Tuning a helical minibinder against a MarR family protein

The surface this binder covers is largely hydrophobic, formed by the target's N-terminal loop and by a helix and loops near its C-terminus. The target is a MarR family protein from Chloroflexota, and the binder is a 71-residue minibinder that meets it with two helices. All structures and binding effects here are computed predictions, not experimental findings.

Target sequence: MAEWSLFTNHANVLLAITRNPDIRLRELAAEVGISERAVKRIVADLERAGYLQRERHGRRNHYQINTEAAVATPIARGVHLGALITALLPMIAQSI

Starting binder: SEERKEVYRLLIELIKGQKAIHLDRTYRKIDKLDPSDKKERRRLLRLAARIDNVTNKYINYFKSKLKRLEQ

Predicted structure:
């Protein structure tokens, strides 16, 4: 049925974290539909890129999205991560 | 406001690019099918229609948002 996805796994992980900054890895994996190992790799990629930071709060992580991070793309200058996320969230939530 | 316009322009172009890539890939698979493989041909044609529909929905949404900001 869902043989195709418009957004990459990296984008979907970032969006899921935005909606729930206290999401557990298991929940994140289930929501995106990938393994926990893949989620861990993607979260590390996003942190390395400067798009989010992790903080340990007891037995779970709390995530902070760096909304002021510049989006590295040759076709859009002056675009920050927060503005991009804000534009995308309403479309992602429009499921019937 | 200028950043928001740029975001919508970026998203429109990215989604148009993704549409082109995925439709081209799907039609190339159709072109390579054995003529007797009618079930797979129908499946791939339905997939192409879904790609077109979903990408157009996003493109049209962001075009509408951009148009409102440019008024």
């Amino acid at each position: 049925m869902a043989e195709w996805s418009l957004f990459t796994n990296h984008a979907n992980v970032l969006l899921a974290i935005t909606r729930n900054p206290d999401i557990r890895l298991r929940e994140l994996a289930a929501e995106v539909g990938i393994s926990e190992r893949a989620v861990k790799r993607i979260v590390a990629d996003l942190e390395r890129a400067g798009y989010l930071q992790r903080e340990r709060h007891g037995r779970r992580n709390h995530y902070q999205i760096n909304t002021e991070a510049a989006v590295a793309t040759p076709i859009a200058r002056g675009v920050h991560l927060g503005a991009l996320i804000t534009a995308l969230l309403p479309m992602i939530a429009q499921s019937i | 406001s200028e950043e928001r316009k740029e975001v919508y322009r970026l998203l429109i172009e990215l989604i148009k690019g993704q549409k082109a890539i995925h439709l081209d890939r799907t039609y190339r698979k159709i072109d390579k099918l054995d003529p007797s493989d009618k079930k797979e041909r129908r499946r791939l044609l339905r997939l192409a229609a879904r790609i077109d529909n979903v990408t157009n929905k996003y493109i049209n949404y962001f075009k509408s948002k951009l148009k409102r900001l440019e008024q």

Each mutant is built on the baseline, the best design so far, and compared with it. Changes are always in the binder.

E6M/H22W alters helix 1, where Glu6 rests against target Val79 and His22 packs and hydrogen-bonds with target Trp4. The predicted association is weaker than the baseline's. No reliable pose emerges, so losing the histidine's hydrogen bond is only a possible cause.

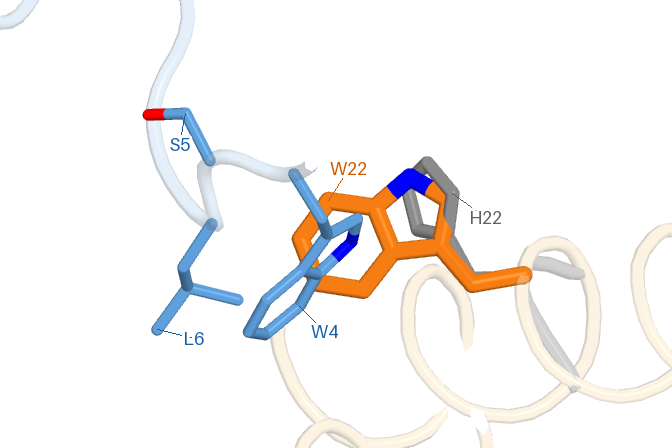
H22W, overlaid on the earlier pose near target Trp4, Ser5 and Leu6, with the old side chain gray, the new one orange and target residues blue. The close-ups each come from a single predicted structure, whose polar contacts are dashed; the text follows the consensus of the predictions, so the two can differ.

Q18R/K57R replaces Gln18, against target Leu6, and helix 2's Lys57, against target Met91. The computed effect on affinity is beneficial, and this becomes the baseline. Arg18 hydrogen-bonds to the target backbone at Ser5 and Leu6 and packs against Leu6 and Phe7, while Arg57 only grazes target Met91. A long hydrogen-bond donor plausibly suits the loop's carbonyls, though neither change is tested alone.

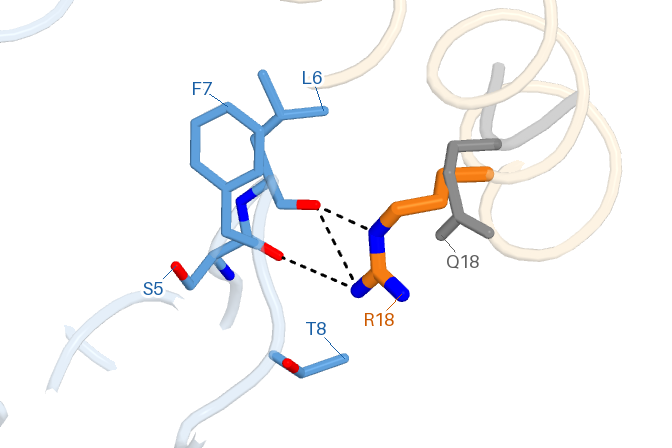
Q18R beside target Ser5, Leu6, Phe7 and Thr8.

E3D shortens the binder's Glu3, which lies against target Val79 and Ala83 and hydrogen-bonds to His80, including its backbone. The mutant is predicted to perform worse than the baseline. Asp3 keeps no lasting contact. The charge is unchanged, so reach is probably what matters.

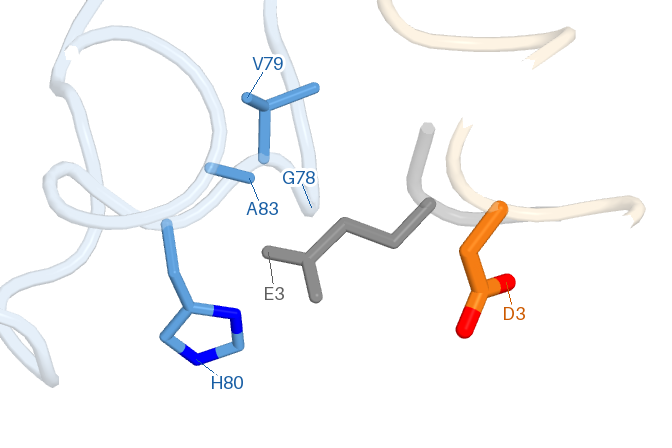
E3D near target Val79, His80 and Ala83.

R50L/I51Y changes neighbors on helix 2: Arg50 brushes target Trp4, and Ile51 packs against it. The binder is now expected to bind far less readily. Its placement is uncertain, and crowding of the tryptophan by tyrosine is just one possibility.

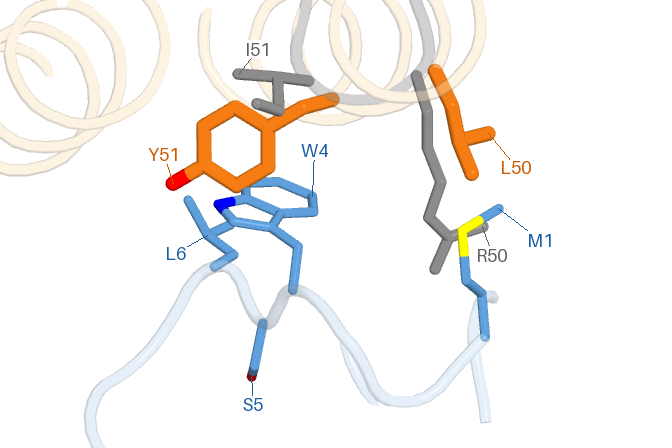
R50L/I51Y, overlaid on the earlier pose near target Met1 and Trp4.

L11M/V54I swaps Leu11, against target Leu84 and Leu88, and Val54, against target Trp4. Predicted affinity decreases. There is no trustworthy pose to explain it, but both changes stay hydrophobic, which suggests that shape matters too.

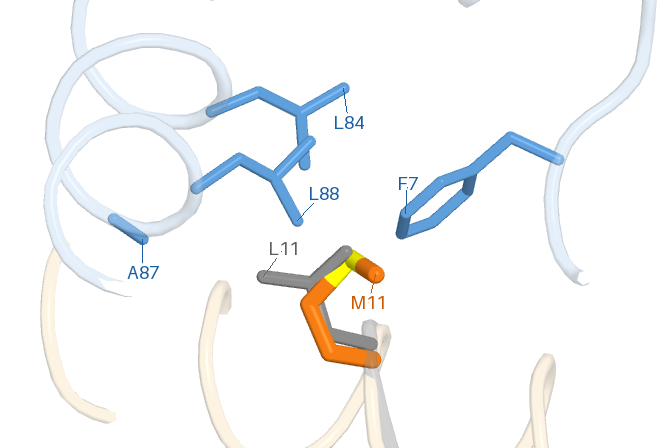
L11M near target Leu84, Ala87 and Leu88.

V7I adds a carbon to Val7, which sits among target Val79, Ala83 and Leu84. The modelled interaction is weaker than the baseline's. The complex cannot be placed with confidence; my inference is that valine already fills the available space.

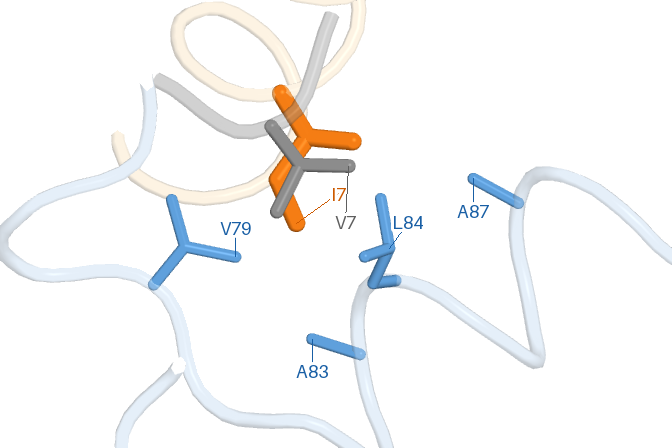
V7I among target Val79, Ala83 and Leu84.

E6W/R18Y replaces Glu6, now skimming the target loop around Ile75 to Val79, and Arg18, bonded to the target backbone at Ser5 and Leu6. The predicted effect on affinity is strongly detrimental. Without a dependable pose, either aromatic ring could be responsible.

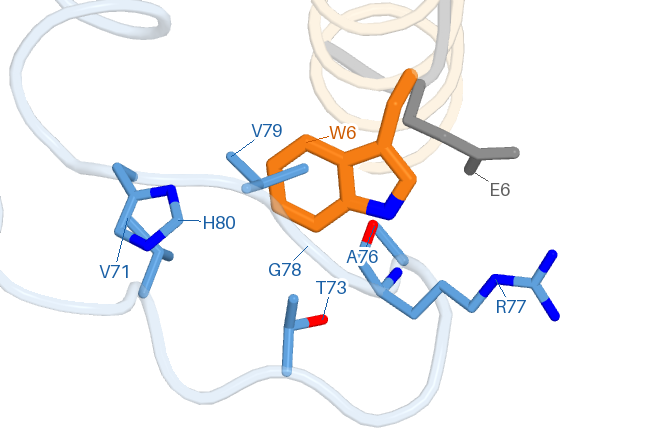
E6W, overlaid on the earlier pose near target Ala76, Arg77 and Val79.

L10M/I51E changes Leu10, against target Thr73, Ile75 and Ala76, and Ile51, against target Trp4. This mutant performs far worse than the baseline in the prediction. The pose is unresolved, though a carboxylate would be a poor substitute for hydrophobic packing on an indole ring.

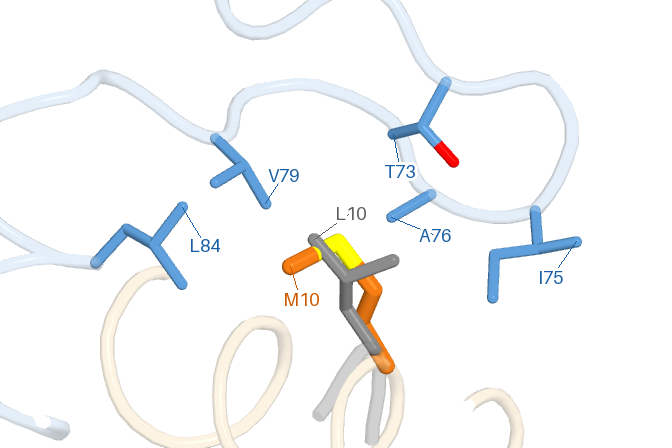
L10M near target Thr73, Ile75 and Ala76.

L11I moves the branch point of Leu11, which contacts target Leu84 and Leu88. The binder is predicted to bind more readily, so the change is kept. Ile11 touches the same leucines, while Arg18 shifts its packing from target Leu6 to Thr8 and His22 loses its hydrogen bond to target Trp4. Isoleucine may fit better, but the contacts don't show why.

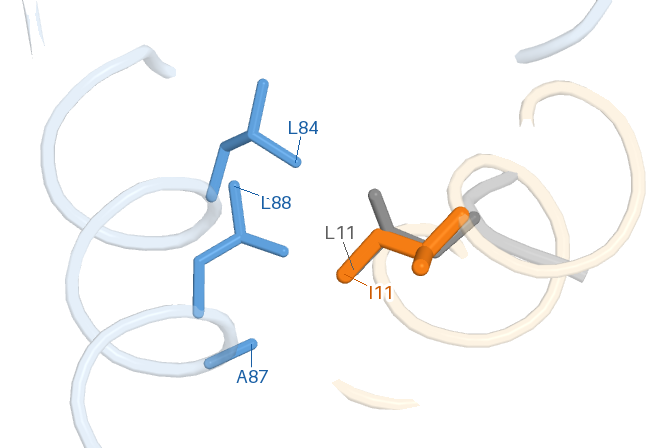
L11I beside target Leu84, Ala87 and Leu88.

R18Y, alone this time, replaces the arginine that bonds to the backbone of target Ser5 and Leu6 and rests on Thr8. Computed affinity falls sharply. No convincing pose remains. This change could therefore account for the E6W/R18Y result, probably because a rigid ring cannot reproduce arginine's reach and hydrogen bonding.

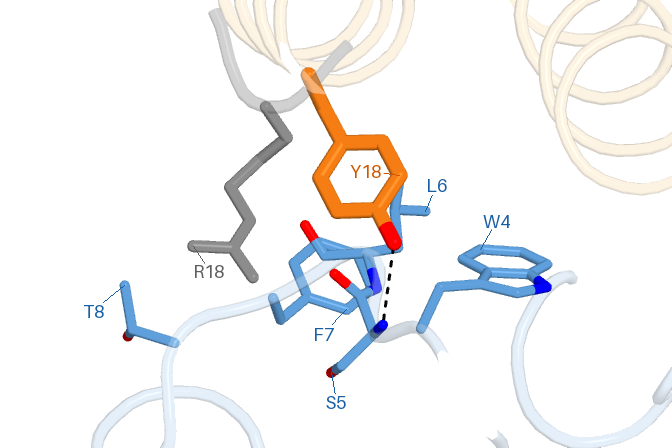
R18Y near target Ser5, Leu6 and Thr8.

R4E/R9F changes two helix 1 arginines, neither in stable contact with the target. The predicted association is stronger, and both changes join the baseline. Phe9 packs on target Ile75, Glu4 stays out of contact, and Glu6 gains a hydrogen bond to the backbone of target Arg77, while Arg18 loses its bond to target Leu6. The added hydrophobic contact is a likely contributor, but the reduced positive charge could matter too.

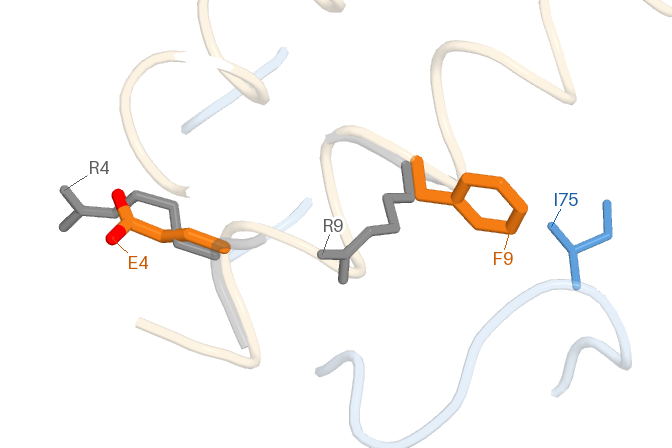
R9F and R4E, with target Ile75.

R25M/I51V replaces Arg25, which hydrogen-bonds to the backbone of target Glu3, and trims Ile51, against target Trp4. The expected effect on affinity is detrimental. Met25 makes no persistent contact, whereas Val51 still meets the tryptophan. Either the lost hydrogen bond or the smaller packing surface could explain it.

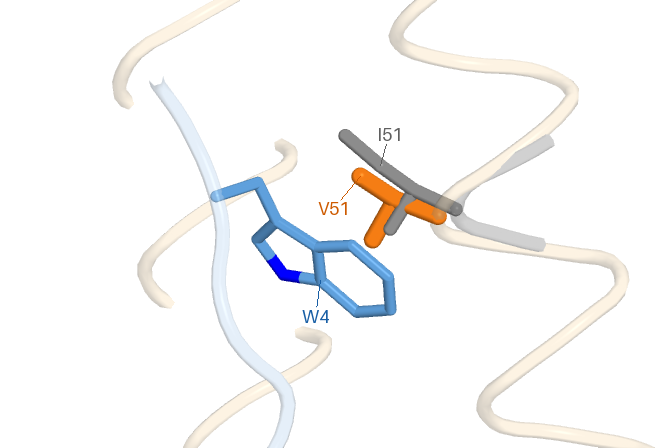
I51V beside target Trp4.

R43F/Y58F changes helix 2's Arg43, salt-bridged to target Glu3, and Tyr58, against target Leu6, Met91 and Ile96. The mutant's computed performance is worse than the baseline's. Phe58 keeps those partners, but Phe43 hardly reaches the glutamate. I suspect the missing salt bridge, although the tyrosine hydroxyl is lost as well.

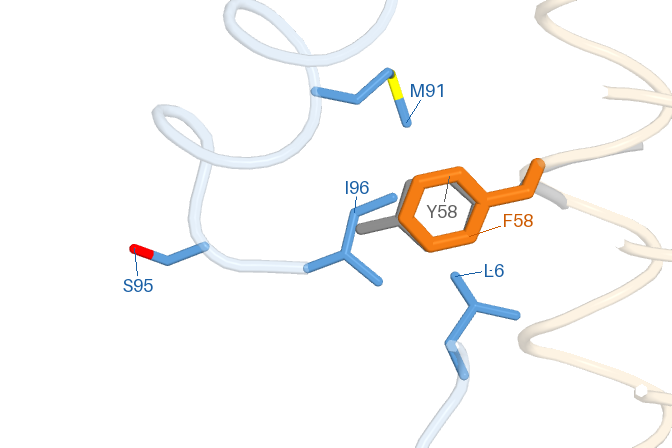
Y58F among target Leu6, Met91 and Ile96.

R50K swaps Arg50, at the fringe of target Trp4, for another cation. The binder is predicted to bind about as before, and the baseline stays. Lys50 is equally marginal, suggesting that little depends on the guanidinium group.

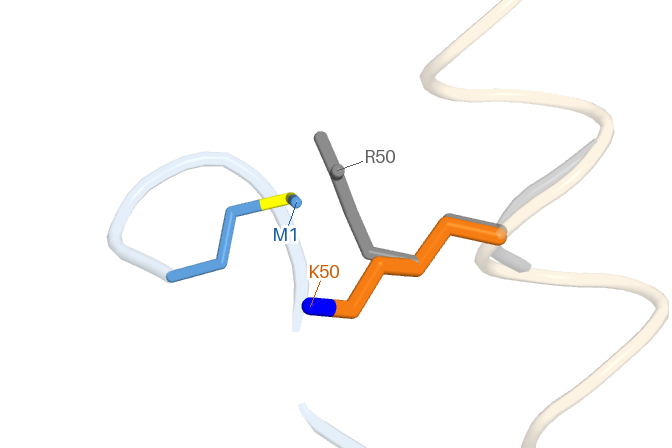
R50K near target Met1.

H22Y/L47E replaces His22, which packs on target Trp4 and bonds to the Ser5 backbone, and Leu47, against target Glu3. Modelled affinity drops steeply. Tyr22 retains the packing without the hydrogen bond, and Glu47 puts a negative charge beside the target's glutamate. Both the lost bond and the repulsion may contribute.

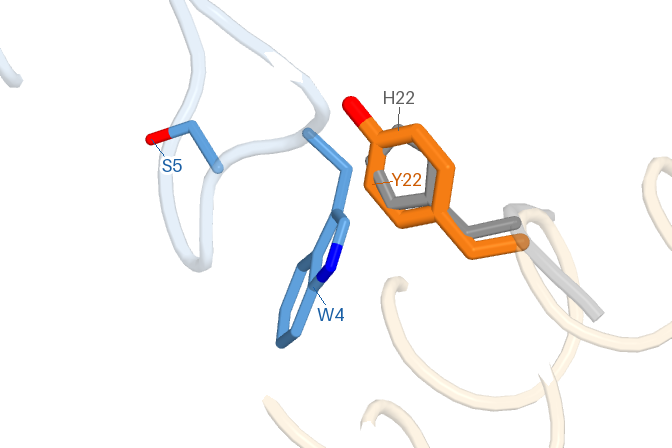
H22Y beside target Trp4 and Ser5.

F62N puts a small polar residue in place of helix 2's Phe62, which leans on target Met91. The predicted association is far stronger, making this the new baseline. Asn62 scarcely touches the methionine, while Leu10 gains packing on target Ala76 and Leu84 and Glu6 loses its bond to target Arg77. Removing the ring may let the helices settle better, since asparagine itself adds little contact.

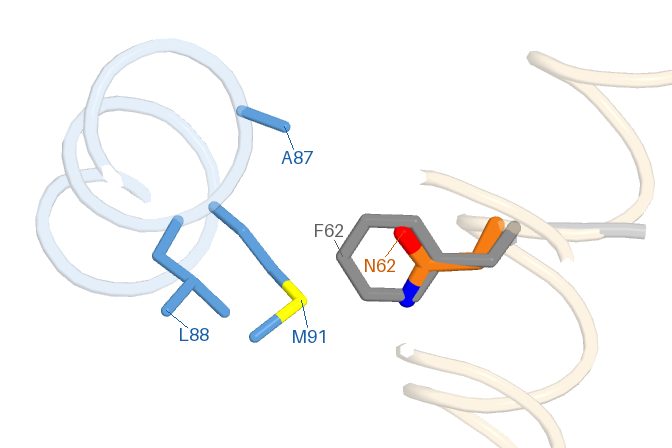
F62N near target Ala87, Leu88 and Met91.

E13D/Y61M shortens Glu13, against target Ile75, and replaces Tyr61, which covers target Met91, Gln94 and Ile96. The computed effect on affinity is severely detrimental. Asp13 still meets Ile75, but Met61 only skims Met91 and Gln94. Phe9 also loses target Ile75, and Arg57 loses target Ile96. Tyrosine's broad ring may support this end of the interface, though the pairing leaves that open.

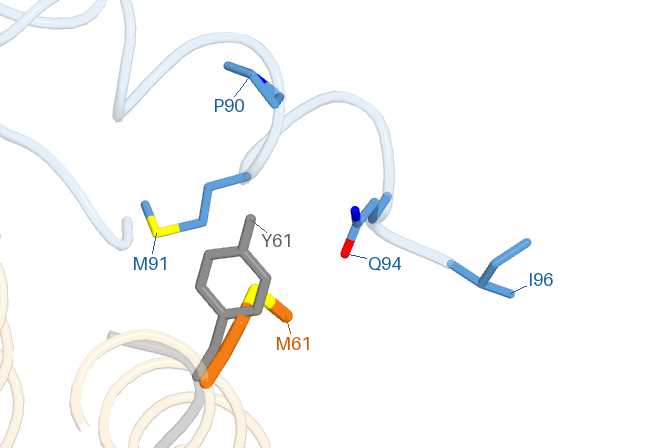
Y61M near target Met91, Gln94 and Ile96.

L47M/R57H changes Leu47, against target Glu3, and Arg57, which now packs on target Ile96 and bonds to its backbone. Predicted performance is on par with the baseline, so neither change is kept. Met47 also reaches target Trp4, while His57 keeps the packing and loses the bond. The differences may be minor, or they may cancel.

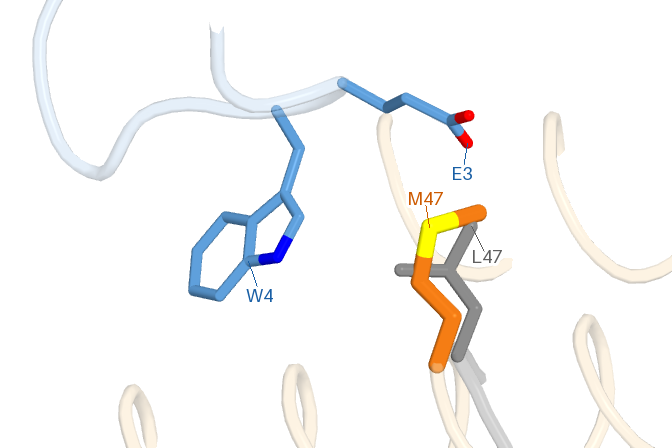
L47M beside target Glu3 and Trp4.

R57K restores lysine in place of the arginine that packs and hydrogen-bonds with target Ile96. The binder is expected to bind much as before, leaving the baseline unchanged. Lys57 packs without the hydrogen bond, so that bond appears dispensable. This also hints that Q18R drove the earlier paired gain, although the background has since changed.

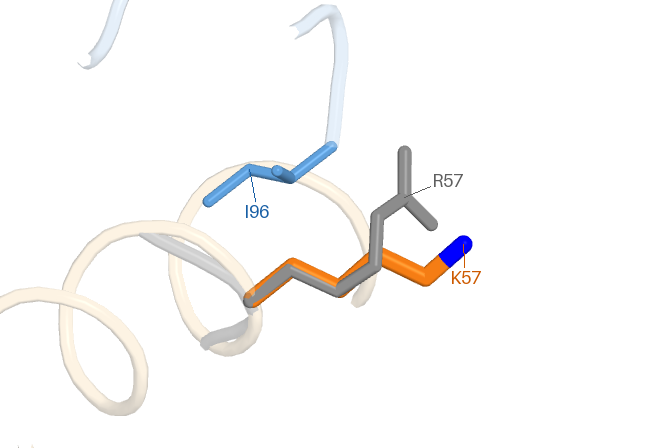
R57K beside target Ile96.

The best design overall carries R4E/R9F/L11I/Q18R/K57R/F62N. It is predicted to bind far better than the starting design, with a confidently modelled interface.

Final binder: SEEEKEVYFLIIELIKGRKAIHLDRTYRKIDKLDPSDKKERRRLLRLAARIDNVTNRYINYNKSKLKRLEQ

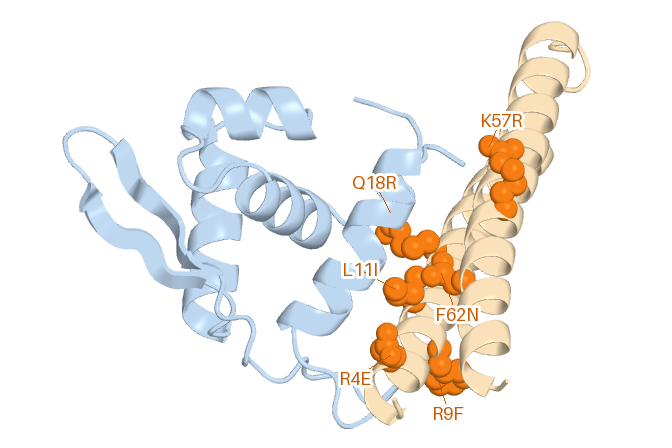
The final complex, with the target pale blue, the binder pale orange and side chains that differ from the start as orange spheres.

Against this target, the predictions favor closely fitted hydrophobic residues on helix 1: Val7 and Ile11 against the target helix around Leu84, with Leu10 and probably Phe9 at target Ile75. They also favor polar side chains with enough reach, namely binder Glu3 for target His80 and Arg18 for the backbone at target Ser5. A small polar residue is preferred to phenylalanine at binder position 62, while positions 50 and 57 tolerate lysine.

With less certainty, because the evidence comes from paired changes, the predictions favor keeping His22, Ile51 and Val54 around target Trp4, Arg43 opposite target Glu3, and the rings of Tyr58 and Tyr61 over target Met91 and Ile96. They argue against shortening binder position 3, enlarging position 7 or putting tyrosine at 18, and probably against placing an acid beside the target's Glu3 or Trp4.